# Fitting a minibinder to a Uma2 family endonuclease

How does a small protein hold on to a surface that is both greasy and charged? Our target, a Uma2 family endonuclease from Micromonospora, posed that problem with a helical face on which leucines and a tryptophan lay among acidic and basic side chains. Covering hydrocarbon is generally favorable, whereas burying a charge without a partner is costly.

The target sequence: MTPSPTLGHQDIASLLWLWLRAHAPEHLRATQAVGVALDAKNTRQPDVLLRRADVRADRSLLQPEDVVLAVEVVSPGTRRIDRFAKPAEYAAAGIPFYWRIEQDPVHVYAYRLSDRLSLGGERQYELVADSAELIALAEPFEIKLPVAELTG

The starting design, a 69-residue minibinder that met the target with two helices: DDERSRRRRINFLRFLIRKFRRALRRLRRRRASGSSGARGKGDRARDADFERDVRRRLARAKRLLARLL

A model of the two together, with the target as the first chain:
């Protein structure tokens, strides 16, 4: 049984889903509660994701190539090292974009896959924007997300 | 402590319900103001799917709120 997310965690994820579903272009679809088979042994369920809209919905498991953005909402007090395990897995799977959302206060960190590998020869993310007020990005689509949209 | 927690859940659910209702109003305005010739069938289907999702989430939020009141 997975631990229940906090009320703040569920609030942020639900509000982000709503915003992304309303603003994403027609070829992308915001989704929650669906797993991604990162490899044969490893499945992760991002708090929110953007997927290709044309993916068949005959089951609730996605392949990494179907996913454009993975989003994780981090509980307060999570250790710094623990914050990097999930993004490393998403990067290794080739998911092009990753957001980390911290709480108290709500702060969005937006990443993209780097053109450069890590010292260990692995794919890695690089930070492209962070803000507690406004996230403005050109990819995966033109985004101007007021962070206040994620708070109640 | 339990009452404070309950109050926070009620406030959140009311806020979320307002956001869902606002999203539904925006979708209805988009359909009313868009010309048939200007919008493709894909746009209308996507809006219909989005509306169904929001209505489902709104209904669930209302049920949760009712249990707390």
């Amino acid at each position: 049984m997975t631990p229940s997310p906090t009320l703040g965690h569920q609030d942020i994820a639900s509000l982000l889903w709503l915003w992304l579903r309303a603003h994403a272009p027609e070829h992308l679809r915001a989704t929650q509660a669906v797993g991604v088979a990162l490899d044969a042994k490893n499945t992760r369920q991002p708090d929110v994701l953007l997927r290709r809209a044309d993916v068949r919905a005959d089951r609730s498991l996605l392949q990494p190539e179907d996913v454009v953005l993975a989003v994780e909402v981090v509980s307060p007090g999570t250790r710094r090292i623990d914050r990097f395990a999930k993004p490393a897995e998403y990067a290794a799977a080739g998911i092009p974009f990753y957001w980390r959302i911290e709480q108290d206060p709500v702060h969005v960190y937006a990443y993209r896959l780097s053109d450069r590998l890590s010292l260990g020869g692995e794919r890695q993310y690089e930070l492209v924007a962070d803000s507690a007020e406004l996230i403005a990005l050109a990819e995966p689509f033109e985004i101007k997300l007021p962070v206040a949209e994620l708070t109640g | 402590d339990d009452e404070r927690s309950r109050r926070r859940r009620i406030n959140f659910l009311r806020f979320l319900i307002r956001k869902f209702r606002r999203a539904l109003r925006r979708l209805r305005r988009r359909r009313a103001s868009g010309s048939s010739g200007a919008r493709g069938k894909g746009d209308r289907a996507r809006d219909a799917d989005f509306e169904r999702d929001v209505r489902r989430r709104l209904a669930r939020a209302k049920r949760l709120l009712a249990r707390l009141l």

All structures and binding effects here were computed rather than measured, and they may be mistaken. A script chose the swaps, and each candidate was compared with the baseline, meaning the best design up to that point.

Candidate 1. We began in the binder's second helix with D43->N + D53->T. D43 sat near a like charge, target E26, while D53 lay against target W17 and formed a salt bridge with target R21. The candidate was inferior by the score and had no reliable docked pose. Losing the salt bridge may have outweighed any relief from repulsion, though the two swaps could not be judged separately.

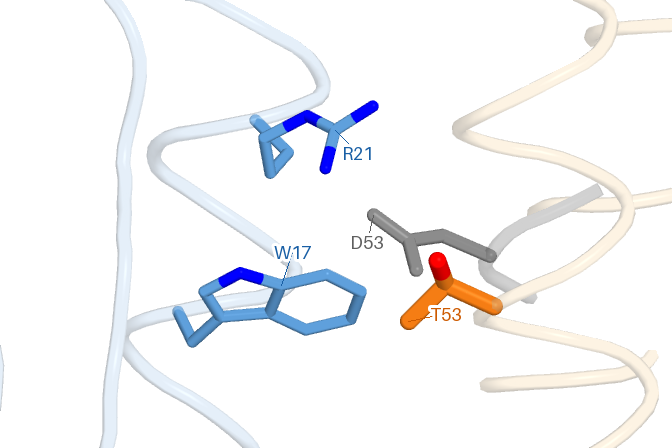
D53->T beside target W17 and R21, with the old side chain in gray, the new one in orange and target residues in blue. The close-ups each come from a single predicted structure, whose polar contacts are dashed; a bond that most other predictions lack is treated as absent in the text.

Candidate 2. R9->L, in the first helix, replaced an arginine that rested on target L7. The score favored the baseline, and the variant could not be placed with confidence. Leucine would ordinarily suit a leucine neighbor, so that contact did not explain the result.

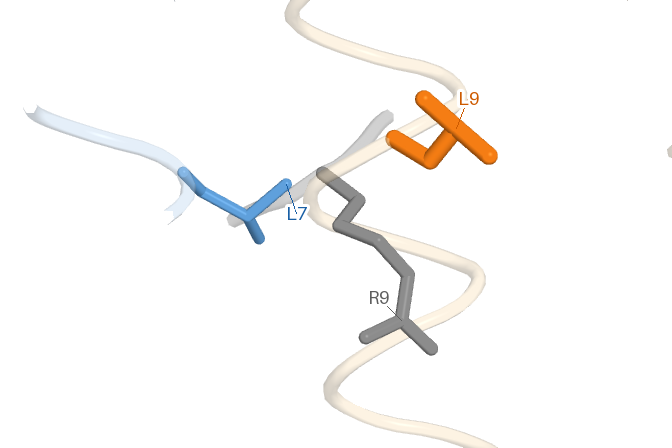
R9->L next to target L7.

Candidate 3. V54->P altered a small hydrophobic residue in the second helix that touched target W17. This proved inferior, with no dependable pose. Proline lacks the backbone hydrogen needed within a helix, so it may have distorted the segment facing the tryptophan.

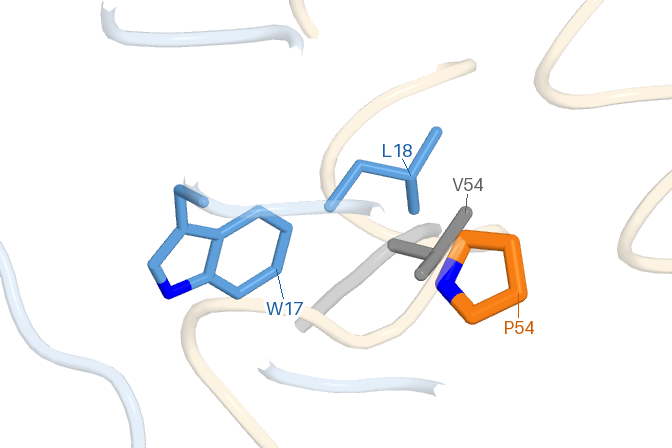
V54->P overlaid on the baseline pose, with target W17 and L18.

Candidate 4. K19->N changed a first-helix lysine that leaned on target L15 and paired with target E149. The score was about level, and the baseline stayed. N19 still touched target L15, but the pose shifted and binder R26 took over the salt bridge to E149, which perhaps compensated. Binder F12 moved from target D11 to Q10, binder F15 traded target T151 for D11, and binder R9 left target L7.

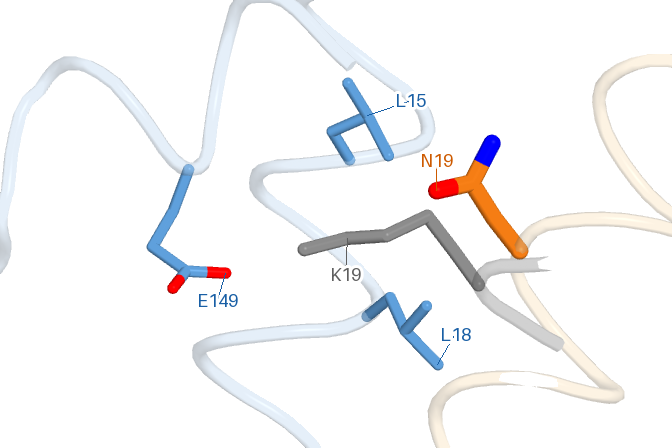
K19->N among target L15, L18 and E149.

Candidate 5. R57->I replaced a second-helix arginine that lay along target W17 and hydrogen-bonded to target Q32. It came out inferior, and its placement was uncertain. Arginine can cover an aromatic ring while donating a hydrogen bond, and isoleucine probably lacked both the reach and the polar tip.

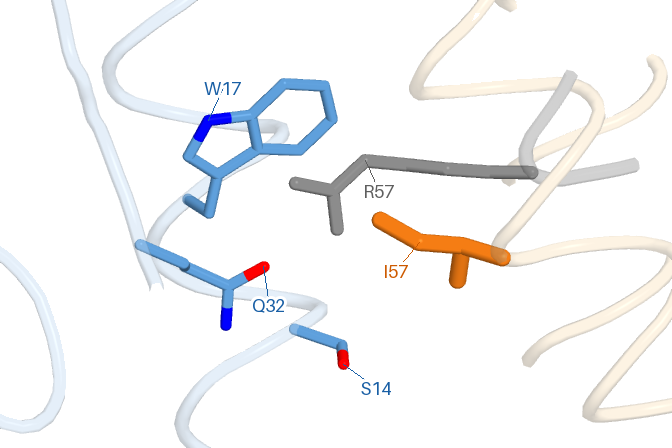
R57->I with target S14, W17 and Q32.

Candidate 6. F50->M went to the middle of the second helix's footprint, where phenylalanine nestled among target W17, L18, R21 and A22. By the score it was inferior, and no convincing pose emerged. Methionine is hydrophobic too, but a flexible chain may have filled this hollow less well than a flat ring.

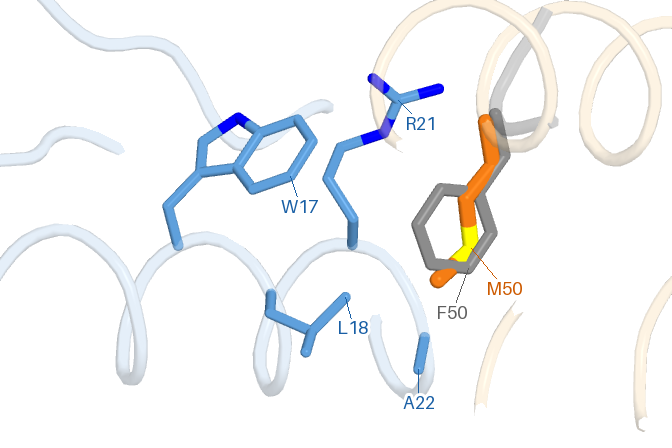
F50->M amid target W17, L18, R21 and A22.

Candidate 7. F50->H put a different ring at the position facing target W17, L18, R21 and A22. The result was again inferior, without a trustworthy pose. Histidine is smaller and more polar, which suggested that a ring alone was insufficient.

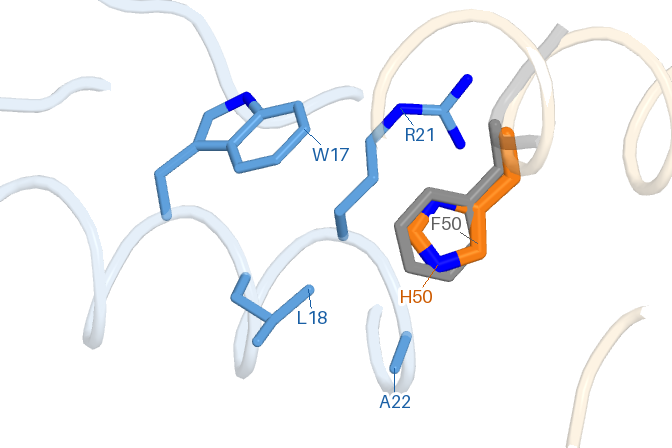
F50->H amid target W17, L18, R21 and A22.

Candidate 8. F12->H + F50->W changed one phenylalanine in each helix, the first touching target D11 and the second occupying the hollow beside target W17. The pair was inferior by the score and could not be docked reliably. Tryptophan may have been too large for the hollow, but the histidine could also have been responsible.

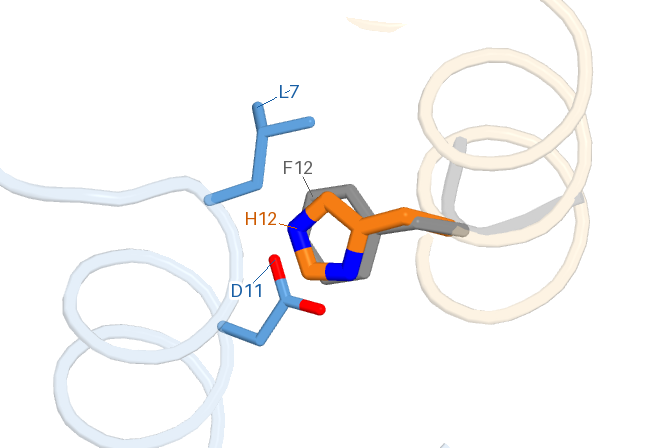
F12->H overlaid on the baseline pose, near target L7 and D11.

Candidate 9. A23->M lengthened a first-helix residue that only grazed target L18. This candidate was superior by the score and became the baseline. M23 reached both L18 and A22 on the target, and binder L16 gained a contact with target S14. The longer side chain probably covered hydrophobic surface that alanine had left open.

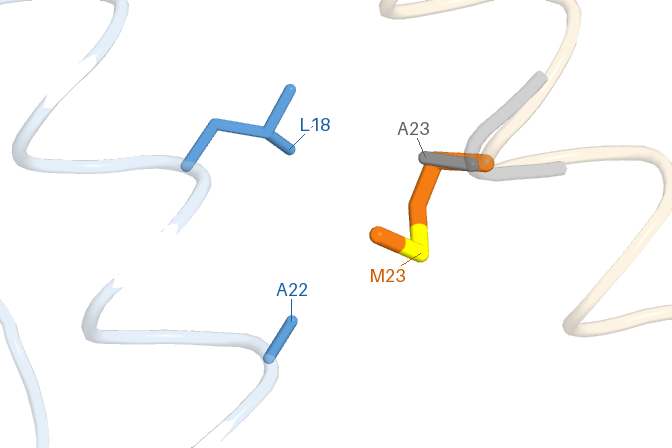
A23->M beside target L18 and A22.

Candidate 10. V54->W brought a large ring to the place where valine met target W17. The score judged it far inferior, and no credible pose was found. Space there was probably tight, so the extra bulk may have pushed the helix away from the target.

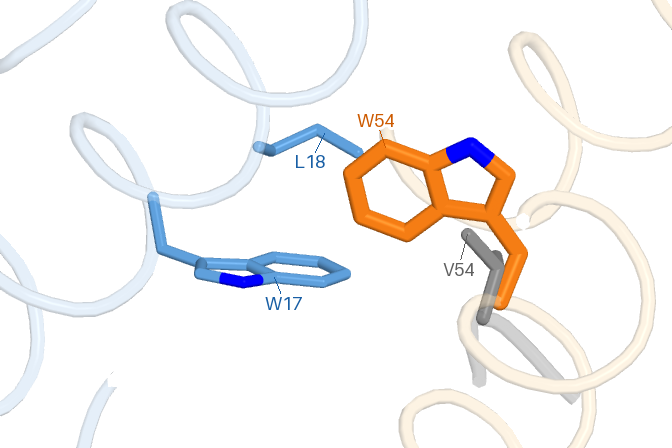
V54->W overlaid on the baseline pose, with target W17 and L18.

Candidate 11. F15->M + D43->W replaced a first-helix ring lying across target L15, T151 and G152, along with the aspartate near target E26. The combination was inferior. M15 retained only G152, and W43 scarcely reached E26. Binder F12 also lost target G152, and binder L16 lost target S14 and L15. Thinner packing along the first helix was a plausible cause, although neither swap was isolated.

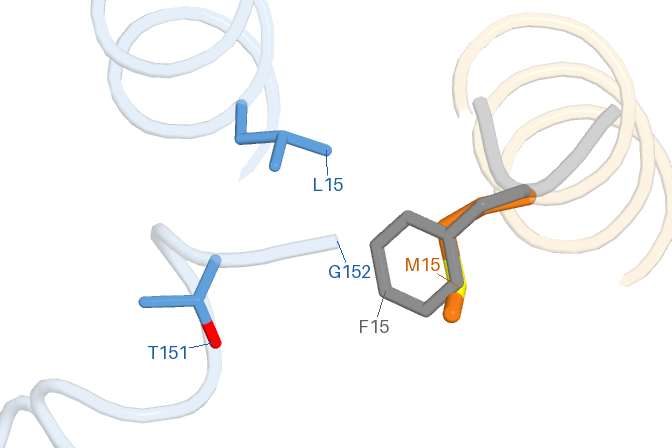
F15->M with target L15, T151 and G152.

Candidate 12. F15->Q changed only the ring that spanned target L15, T151 and G152. It too was inferior by the score. Like methionine, glutamine kept just G152, and binder F12 again lost that same target residue. Phenylalanine's shape seemed well suited to bridging the target's helix and its chain end.

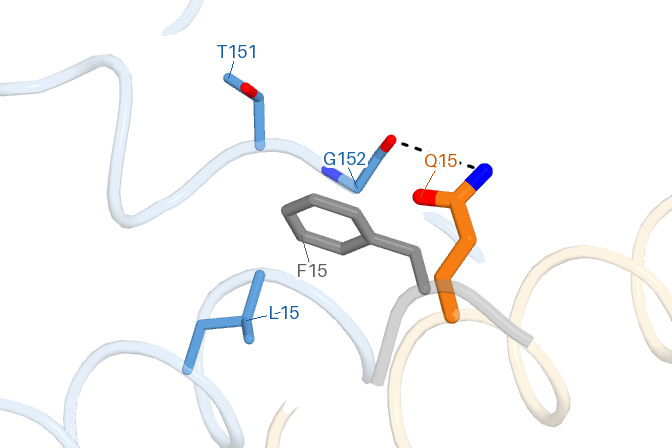
Target L15, T151 and G152 around F15->Q.

Candidate 13. D49->E + V54->F altered two second-helix residues, an aspartate that brushed target R21 and the valine against target W17. The outcome was far inferior, with no settled pose. Crowding at binder position 54 would fit the earlier tryptophan result, but the glutamate's share remained unknown.

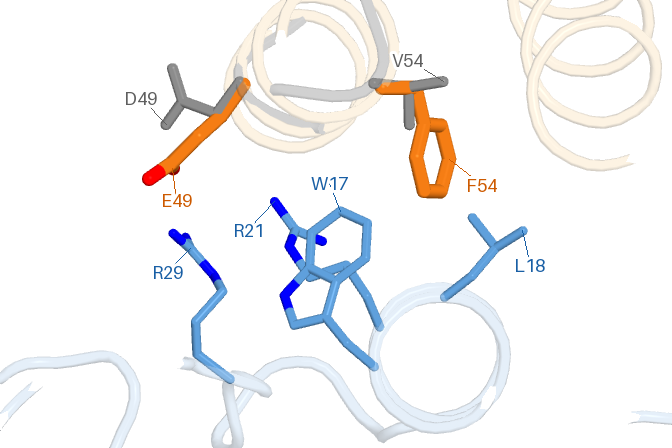
D49->E + V54->F overlaid on the baseline pose, with target W17, L18, R21 and R29.

Candidate 14. F15->W + D53->Y enlarged the residue on target L15, T151 and G152, as well as the aspartate resting on target W17. By the score this was far inferior, and the binder could not be confidently positioned. Either ring might have overfilled a site that was already in close contact.

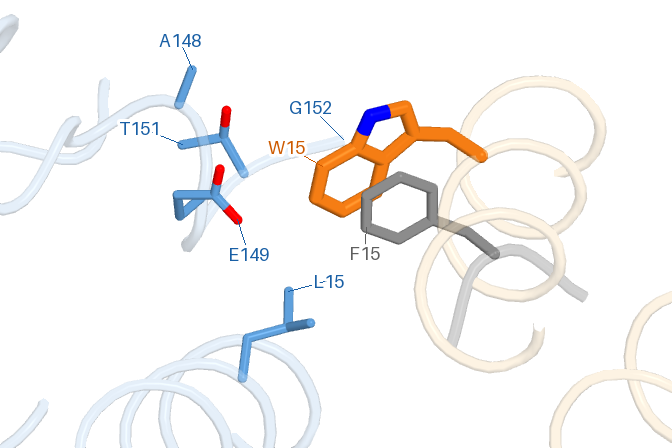
F15->W among target L15, A148, E149, T151 and G152.

Candidate 15. S5->Y + L16->V changed two first-helix residues, a serine with no lasting target contact and a leucine touching target S14 and L15. The pair was superior and was carried forward, joining M23 in the baseline. V16 kept target L15 and exchanged S14 for D11, while Y5 made no consistent contact. The smaller valine may have let the helix settle more closely, but neither swap could take the credit alone.

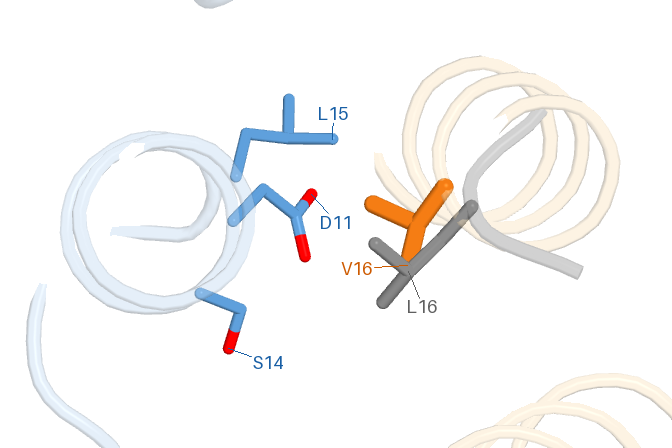
L16->V with target D11, S14 and L15.

Candidate 16. R9->L returned on this updated baseline, where the arginine still rested on target L7. This time the score was essentially unchanged, and the swap was not kept. L9 preserved the contact with L7. The intervening swaps may have made the interface more tolerant, so that the same edit had a different effect in a different setting.

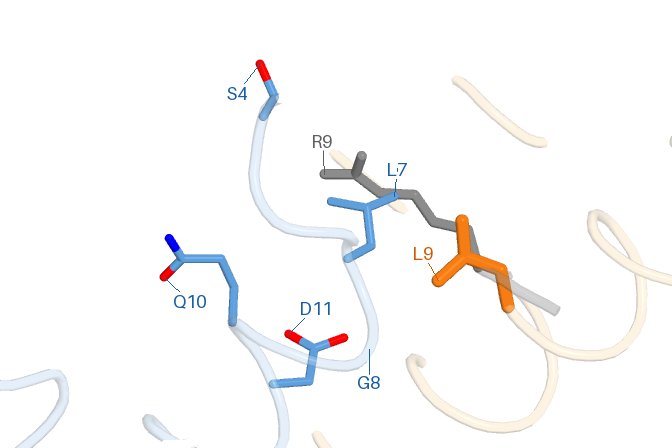
R9->L near target S4, L7, G8, Q10 and D11.

Candidate 17. R57->W replaced the arginine that covered target W17 and hydrogen-bonded to target Q32. It was far inferior by the score, leaving no reliable pose. Together with the isoleucine result, this suggested that hydrophobic bulk could not stand in for a long, flexible side chain with a polar end.

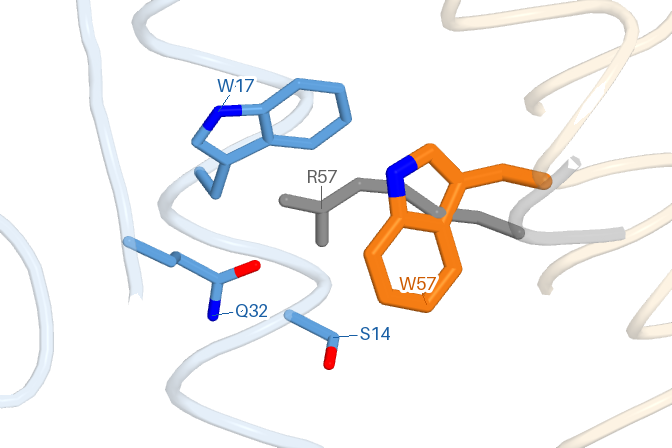
R57->W with target S14, W17 and Q32.

Candidate 18. F12->M replaced a first-helix ring that by now touched target L7, G8, D11, T151 and G152. The score rated it superior, and it became the baseline. M12 kept only D11, but binder R9 gained a salt bridge to that aspartate. The slimmer side chain may have made room for the charges to pair, so a residue with fewer contacts could still serve the interface better.

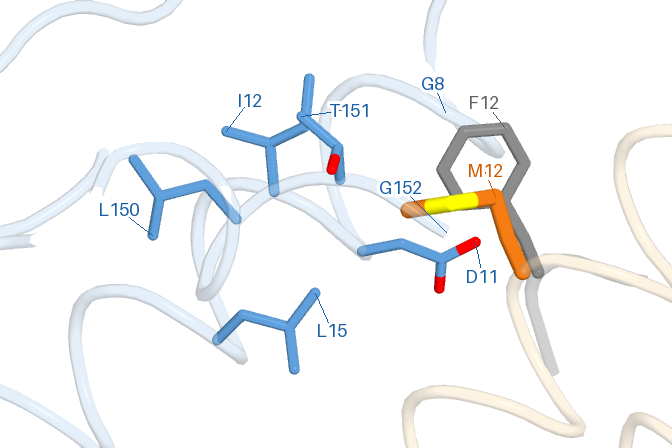
F12->M among target G8, D11, I12, L15, L150, T151 and G152.

Candidate 19. R22->K exchanged one positive residue for another at a first-helix position with no persistent target contact. It was neither superior nor inferior to any clear degree, and the baseline stood. K22 also stayed clear of the target, which probably explained the indifference.

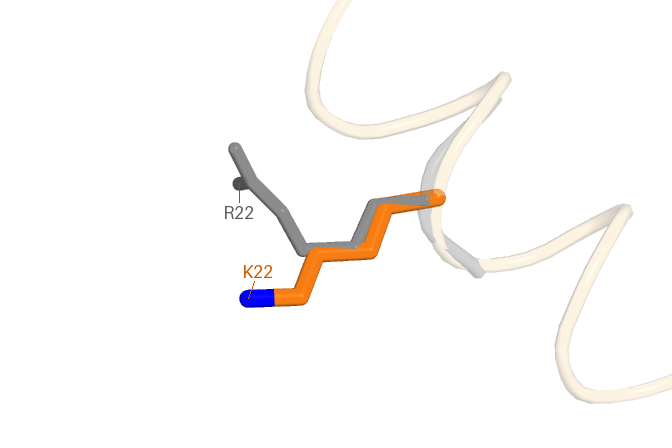
R22->K, with no target residue close enough to be drawn.

The best design overall was candidate 18, carrying S5->Y + F12->M + L16->V + A23->M. It was far superior to the start by the score, and its interface was predicted with confidence.

The final sequence: DDERYRRRRINMLRFVIRKFRRMLRRLRRRRASGSSGARGKGDRARDADFERDVRRRLARAKRLLARLL

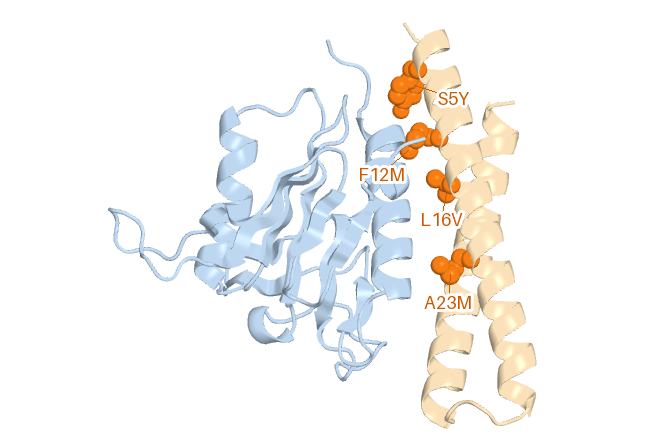
The final complex, with the target in pale blue, the binder in pale orange and the side chains that differ from the start as orange spheres.

So what did this target want from a binder? On the second helix, the predictions favored keeping what surrounded target W17: phenylalanine at binder position 50, a compact valine at 54, and arginine at 57 reaching target Q32. Binder D53 also lay on W17, though it was changed only in paired swaps. Nearby in the final model, binder D49 formed salt bridges with target R21 and R29, and binder R46 formed one with target E26.

On the first helix, the predictions favored hydrophobic side chains of well-matched size. Binder F15 spanned target L15, T151 and G152, M23 covered target L18 and A22, and the untested F20 met target S14, W17 and L18. A slim methionine was preferred at binder position 12, beside the salt bridge from binder R9 to target D11. V16 and Y5 were supported only as a pair, with Y5 ending up against target L7 and hydrogen-bonded to the backbone of target S4. Binder K19 paired with target E149 but appeared replaceable.

The predictions argued against proline or large rings at binder position 54, hydrophobic replacements for R57, and giving up phenylalanine at 15 or 50. They favored adding reach where hydrophobic surface lay uncovered, while leaving room for charged partners to meet.